# Shaping a nanobody interface on a neogenin fibronectin domain

The starting design was a 126-residue nanobody (VHH) modelled against the strands and adjoining loops of a fibronectin type-III domain from mouse neogenin. However plausible they seem, all structures and binding effects described here were computed, not measured.

Target sequence: APQNLSLEVRNSKSIVIHWQPPSSTTQNGQITGYKIRYRKASRKSDVTETLVTGTQLSQLIEGLDRGTEYNFRVAALTVNGTGPATDWLSAETFES

Starting nanobody: EVQLVESGGGVVQPGGSLRLSCAASGFKFDSNIMYWYRQAAGIERELIASISSFGAAFYVDSVKGRFTISRDNSENTMYLQMNSLRAEDTGLYYCAKNEIITRPGNSRSIITLGVWGQGTLVTVSS

The predicted pose of the binder on its target:
């Protein structure tokens, strides 16, 4: 799984997610990208995915509702498929 | 109680430089992620940079390459070196820290804790 997952609330409608690559001891081949999944904590079945390139270690997630708690997780992508995801980590956007 | 006091703002011409400071007290500074936010007129406060407890920095694209965030854990102080300033950098600058809250079900939530007081004003004008 990617390491050191963290979240930074940018404003009332956006959150920045950060991570580090998985450790070299996990079986991943060349990392081709990362899959970011996020959802409102109140609507856990409504998951959104965003894919980013393998050199990217952060991503701005925009279009979020204000004052709302979101869950985030990240998995590495390899030529052999999707690696293990992180645990869910949560942050809440500002009310304004 | 947590206190975060910003300073170092002023009036500069485009292309100029300023160094902002954030003096922190009331928590274990060296264990926290620290952030700089800015608020331009008519816009809500937005994150512009952060620095981990280990000194790893993040910048939004609009300031990358021009601003440098740093911290001095022995002085409980974070800094923002702003170079090549532009008119769009005008605004009130605030510092903040993370806070981790455990919610039901053992989920961890991160919130941003800032005082959101006066900030420090940066004005870039010719």

Numbering runs sequentially along each chain rather than following an antibody scheme.

The nanobody's framework supplied much of the interface. Its Tyr37 hydrogen-bonded to the backbone of target Val9 and lay against target Phe94, while its Glu44 hydrogen-bonded to target Ser12. Target Arg10 formed a salt bridge with binder Glu46 and a backbone hydrogen bond with binder Leu47. Target Glu8 met Tyr35 of CDR1 and Ser50 of CDR2, and Phe58 of CDR2 covered target Val16 and His18. CDR3 ran alongside target Leu89 and Ser90, with its Arg103 reaching target Glu69 and Glu92.

This design served as the first lead, and each variant was made by mutating the current lead.

## 1. Phe58Leu and Arg103Asn

With the starting design as the baseline, Phe58Leu and Arg103Asn lowered predicted affinity. The pair removed both the aromatic ring over target Val16 and His18 and the positive charge facing target Glu69 and Glu92. No reliable pose emerged, and either loss could have been responsible.

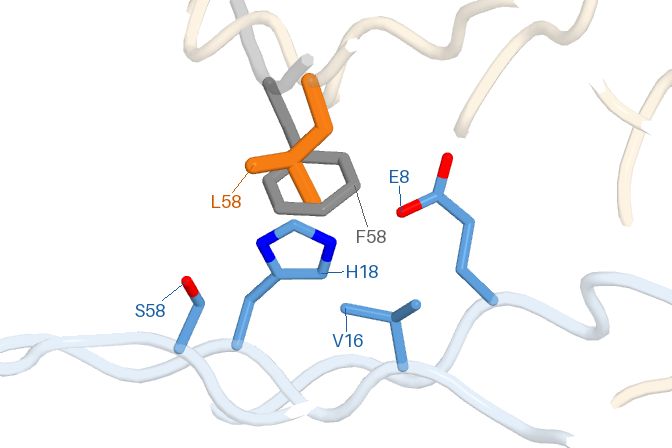
Phe58Leu near target Glu8, Val16 and His18, with the old side chain in gray, the new one in orange and target residues in blue. Dashes in these pictures mark polar contacts in a single prediction; the description keeps to bonds found in a majority of the models.

## 2. Phe58His and Ile110Thr

Carrying Phe58His and Ile110Thr, the nanobody was predicted to bind worse than the current lead. Binder Ile110 had rested against target Leu89 while pairing its backbone with target Ser90. Both mutations made a hydrophobic contact residue more polar, a plausible cost, although the variant could not be placed with confidence.

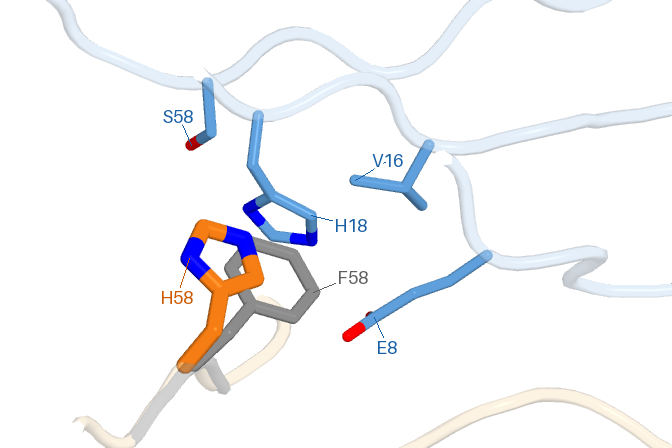
Phe58His, laid onto the earlier design's pose, beside target Val16 and His18.

## 3. Arg103Gly and Thr112Leu

For the variant with Arg103Gly and Thr112Leu, the prediction was poorer binding. Glycine could not preserve the salt bridges to target Glu69 and Glu92, and leucine added bulk where threonine had touched target Phe94. The pose was uncertain, and the two effects could not be separated.

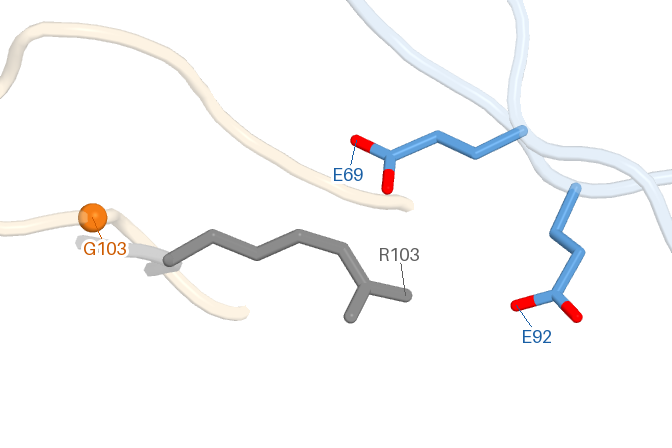
Arg103Gly beside target Glu69 and Glu92.

## 4. Phe58Asn and Ile110Asn

Under Phe58Asn and Ile110Asn, the interface was expected to become weaker. Polar amides replaced the side chains lying against target Val16, His18 and Leu89. Amides are costly to bury without hydrogen-bonding partners, but no dependable pose was available to check that explanation.

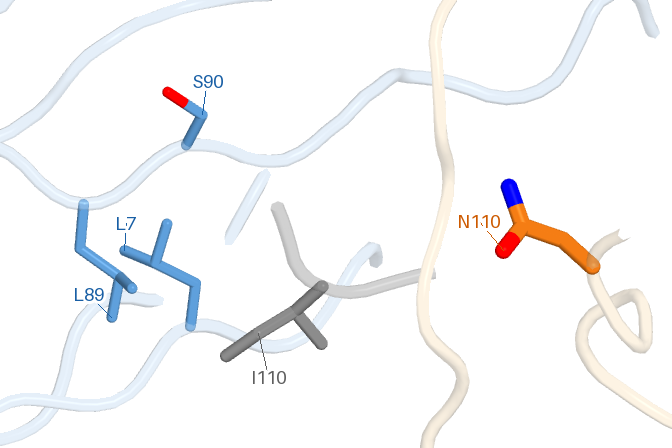
Ile110Asn, laid onto the earlier design's pose, near target Leu7, Leu89 and Ser90.

## 5. Phe58Asn

Relative to the current lead, Phe58Asn alone reduced computed affinity. Position 58 therefore mattered in its own right. The binding geometry was unresolved, but asparagine probably offered target Val16 and His18 too little nonpolar surface.

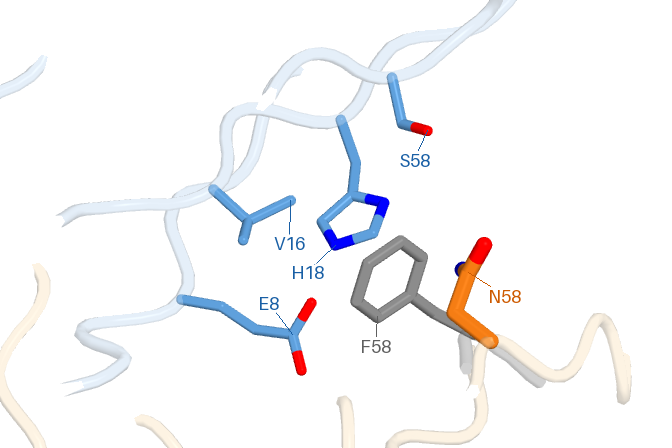
Phe58Asn beside target Val16 and His18.

## 6. Ser109Asp

With Ser109Asp, the nanobody was predicted to bind less well than the current lead. The serine had touched target Ser90 and hydrogen-bonded to target Glu69. Aspartate would set a negative charge beside that glutamate, so repulsion was a likely cause, though the model gave no trustworthy placement.

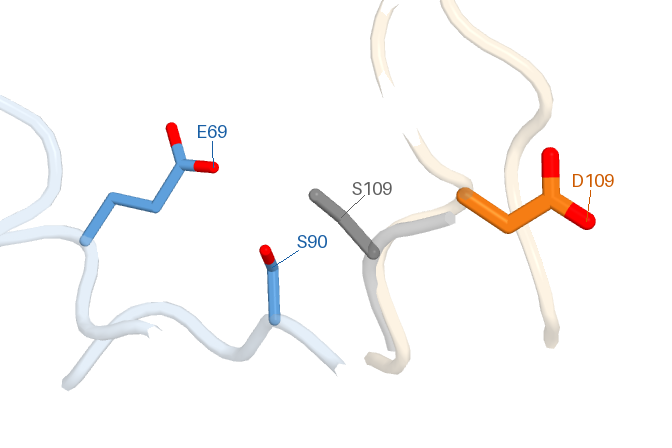
Ser109Asp beside target Glu69 and Ser90.

## 7. Arg103Ser and Arg108Asn

The variant combining Arg103Ser and Arg108Asn came out as a weaker binder in the prediction. Binder Arg108 had bonded to target Ser90 through its backbone, which asparagine could in principle also do, whereas the salt bridges of binder Arg103 required a charged side chain. This cast suspicion on position 103, but the paired mutations and an uncertain pose left the question open.

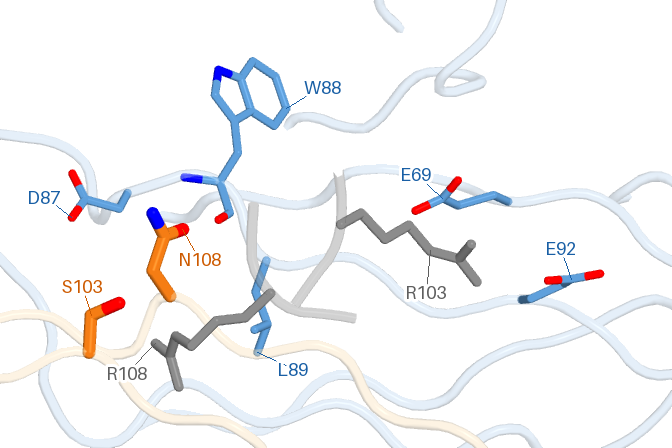
Arg103Ser and Arg108Asn, laid onto the earlier design's pose, near target Glu69, Trp88, Leu89 and Glu92.

## 8. Ile110Val

Under Ile110Val, the modelled interface became far stronger. Valine kept the same contact with target Leu89 and the same backbone hydrogen bond to target Ser90, so these contacts did not explain the gain. Still hydrophobic and β-branched but one carbon smaller, it may have let the paired backbones settle more comfortably. This variant became the current lead.

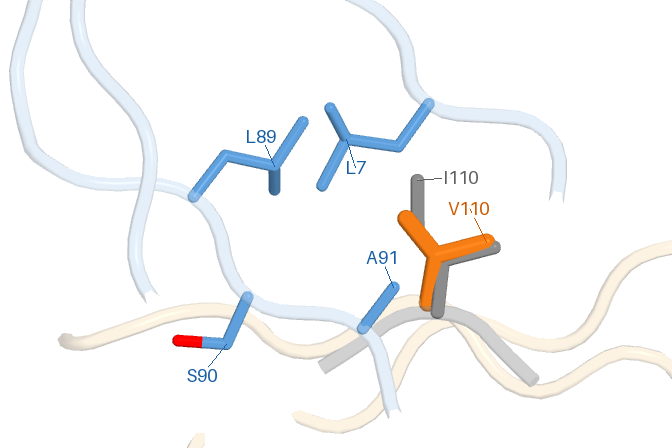
Ile110Val among target Leu7, Leu89, Ser90 and Ala91.

## 9. Ser107Pro and Ser109Ile

With the Val110 lead as the baseline, Ser107Pro and Ser109Ile greatly raised predicted affinity. Binder Ser107 had lacked a steady partner, whereas proline lay against target Trp88. Isoleucine at 109 gave up the hydrogen bond to target Glu69 and instead leaned on that residue as well as target Ser90. Elsewhere, binder Glu44 lost a contact that the lead had made with target Ser96.

Proline sits well on aromatic rings and can stiffen a loop, while isoleucine favors an extended backbone and buries more surface than serine. Either or both could have helped, and both were carried forward with Val110.

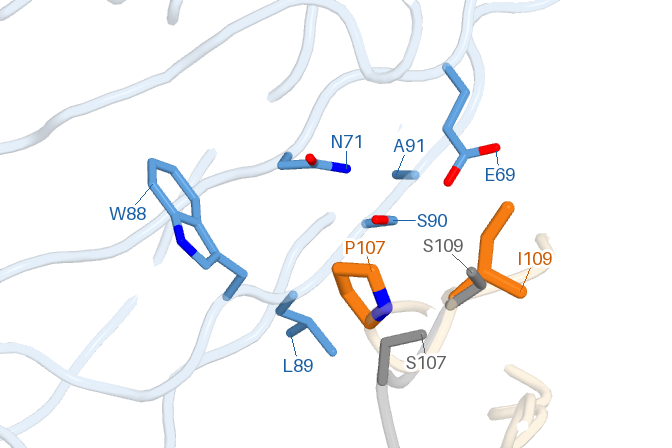
Ser107Pro and Ser109Ile near target Glu69, Trp88 and Ser90.

## 10. Thr112Gly

Carrying Thr112Gly, the nanobody was predicted to bind far worse than the current lead. Position 112 lost its contact with target Phe94, and CDR3 rearranged: its Pro107 left target Trp88, and its Arg108 lost both packing against target Leu89 and the backbone bond to target Ser90. New hydrogen bonds from binder Asn106 and Pro107 to target Ser90, and a salt bridge from binder Arg108 to target Glu92, did not compensate. Threonine appeared to help hold the loop in register.

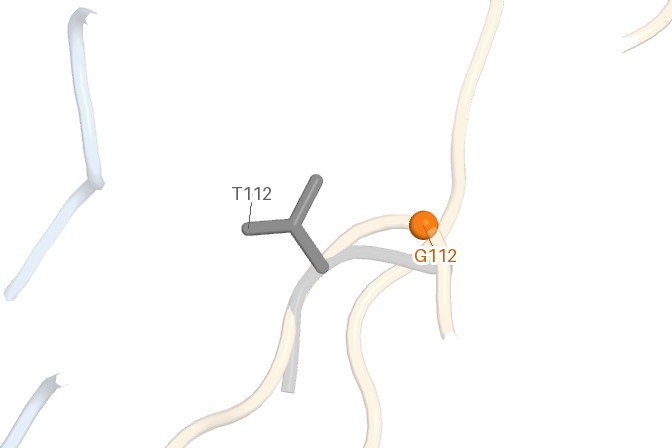
Thr112Gly, with the old binder laid onto the new pose and no target residue close enough to be drawn.

## 11. Pro107Arg and Ile109Leu

For the variant with Pro107Arg and Ile109Leu, the computed result was weaker binding. Leucine retained the contacts with target Glu69 and Ser90 and added target Ala91, but arginine found no stable partner where proline had met target Trp88. That loss seemed the likelier cause, although neither mutation was tested alone.

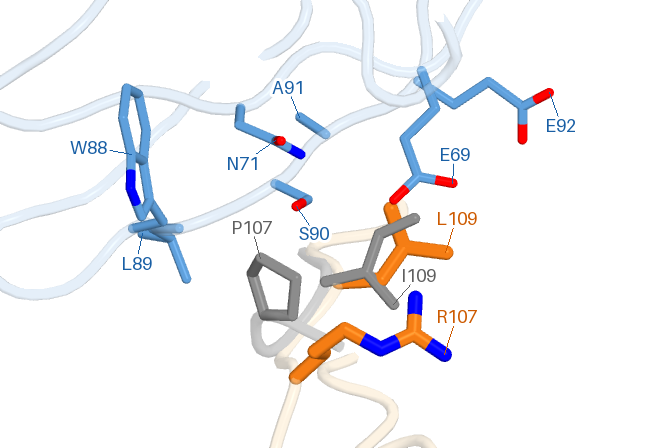
Pro107Arg and Ile109Leu near target Glu69, Trp88, Ser90 and Ala91.

## 12. Ser50Tyr

Under Ser50Tyr, the interface was predicted to become much weaker. The small serine had hydrogen-bonded to target Glu8. Tyrosine also carries a hydroxyl, but at the far end of a ring that probably had no room there. The variant yielded no convincing pose.

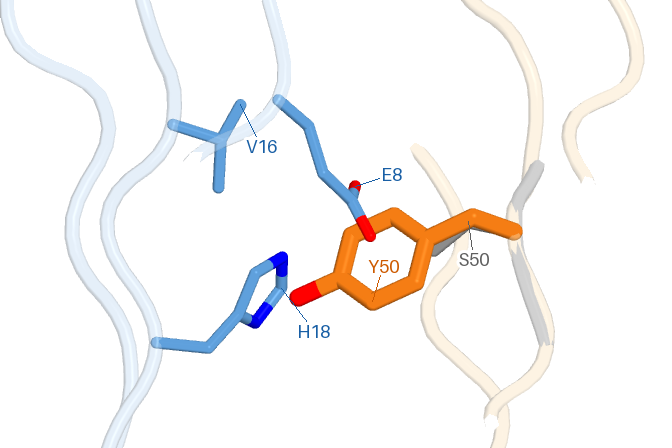
Ser50Tyr, laid onto the earlier design's pose, beside target Glu8, Val16 and His18.

## 13. Thr112Asp

Compared with the current lead, Thr112Asp sharply lowered predicted affinity. Aspartate did not keep the contact with target Phe94, perhaps because a carboxylate is poorly suited to an aromatic face. Binder Glu46, Pro107 and Arg108 also lost their packing against target Arg10, Trp88 and Leu89, respectively. Gains elsewhere, including a salt bridge from binder Arg108 to target Glu92 and a backbone bond from binder Ile109 to target Ser90, were not enough.

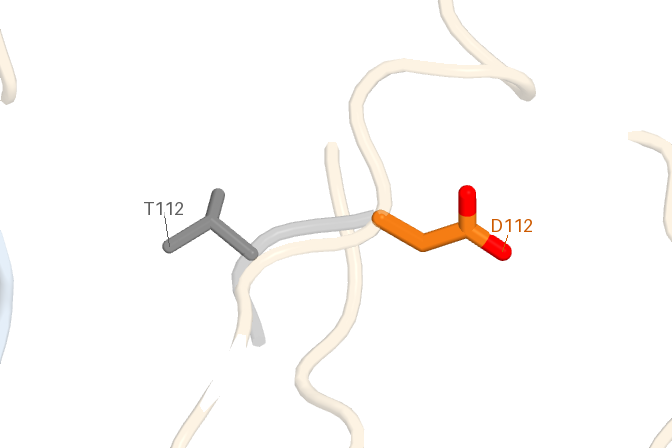
Thr112Asp, with the old binder laid onto the new pose and no target residue near enough to appear.

## 14. Arg108Met and Thr112Phe

Bearing Arg108Met and Thr112Phe, the nanobody was expected to bind far worse than the current lead. Methionine still touched target Leu89, but the backbone bond to target Ser90 was gone. The new phenylalanine made no lasting contact, and binder Trp116 met target Phe94 instead. Binder Glu46, Leu47 and Val60 each lost an interaction with target Arg10, suggesting that the disturbance had spread to the framework.

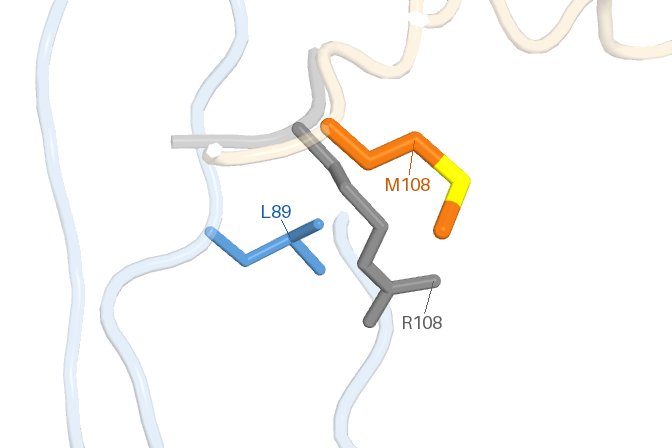
Arg108Met beside target Leu89.

## 15. Phe58Ile

The Phe58Ile variant was predicted to bind much more weakly. Isoleucine preserved hydrophobicity but lacked the flat ring that had covered target Val16 and His18. Shape thus seemed to matter too, although no reliable pose showed how.

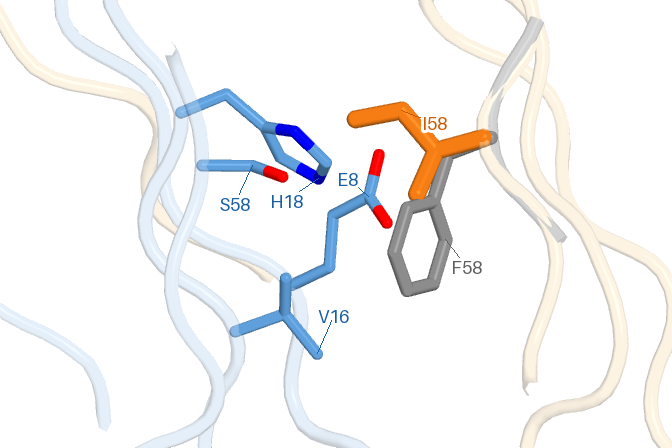
Phe58Ile, laid onto the earlier design's pose, beside target Val16 and His18.

## 16. Arg103Leu

Under Arg103Leu, the computed interface became far weaker. The salt bridge to target Glu69 disappeared, and leucine did not steadily engage the target. Binder Glu46, Leu47 and Val60 again lost interactions with target Arg10. This single mutation supported what the earlier pairs had suggested: the arginine probably helped anchor CDR3 to an acidic patch.

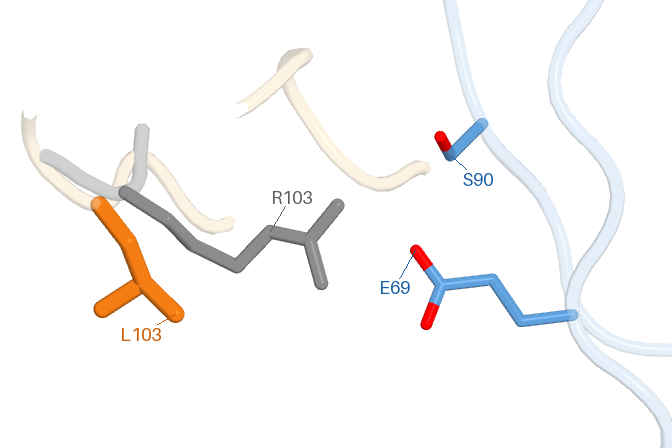
Arg103Leu near target Glu69 and Ser90.

## 17. Arg108Tyr and Thr112Phe

Against the current lead, Arg108Tyr and Thr112Phe greatly reduced predicted affinity. Tyrosine abandoned target Leu89 and Ser90 to hydrogen-bond with target Arg39 and rest against target Asn71 and Trp88. Phenylalanine again failed to hold target Phe94. Binder Ile109 gained a backbone bond to target Ser90, but binder Val60, Pro107 and Ile109 parted from target Arg10, Trp88 and Glu69, respectively. Thr112Phe, shared with variant 14, was a reasonable suspect but was never isolated.

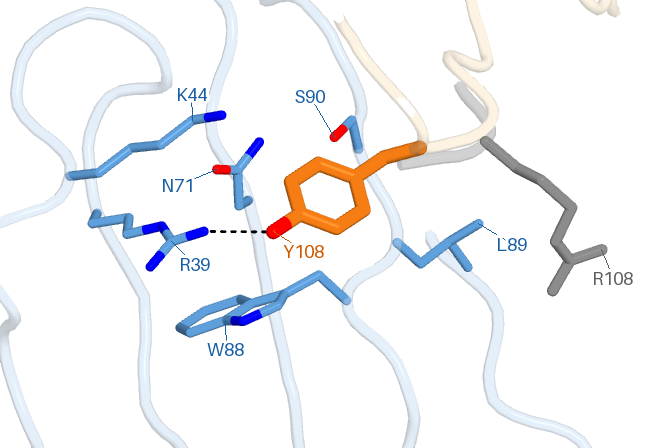
Arg108Tyr among target Arg39, Asn71, Trp88 and Leu89.

## The final design and what the target favors

The best design was variant 9, which carried Ser107Pro, Ser109Ile and Ile110Val. It was predicted to bind far better than the start, and its interface was modelled with confidence.

Final nanobody: EVQLVESGGGVVQPGGSLRLSCAASGFKFDSNIMYWYRQAAGIERELIASISSFGAAFYVDSVKGRFTISRDNSENTMYLQMNSLRAEDTGLYYCAKNEIITRPGNPRIVITLGVWGQGTLVTVSS

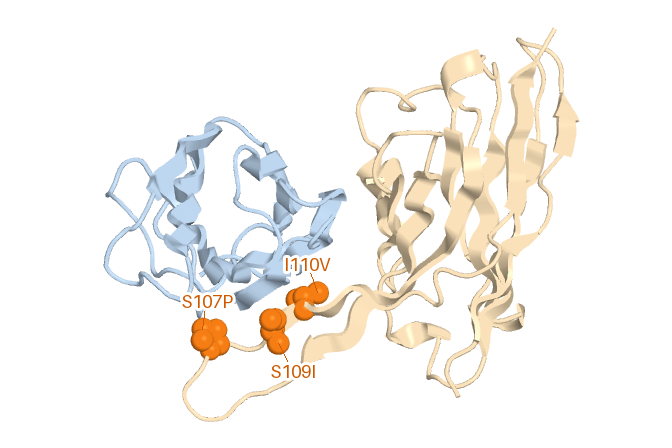
The final complex, with the target in pale blue, the binder in pale orange and the side chains from Ser107Pro, Ser109Ile and Ile110Val as orange spheres.

The predictions favored a binder that held two regions of the domain. Around target Glu8 to His18, this meant a small hydrogen-bonding serine at binder position 50 and a flat phenylalanine at 58. Binder Tyr35, Tyr37, Glu44, Glu46, Leu47 and Val60 completed that surface but were never varied.

In CDR3, the predictions favored backbone pairing with target Ser90, supported by a compact valine at 110 against target Leu89. They also favored proline at 107 on target Trp88 together with isoleucine at 109, a positive arginine at 103 facing target Glu69, and threonine at 112 against target Phe94. Binder Arg108 was retained, though it was only ever replaced alongside another mutation.

The changes to avoid, on these predictions, were bulk at 50, polar or aliphatic replacements at 58, loss of charge at 103, an acid at 109, and glycine, aspartate or probably a large side chain at 112. New contacts elsewhere did not make up for disturbing these positions.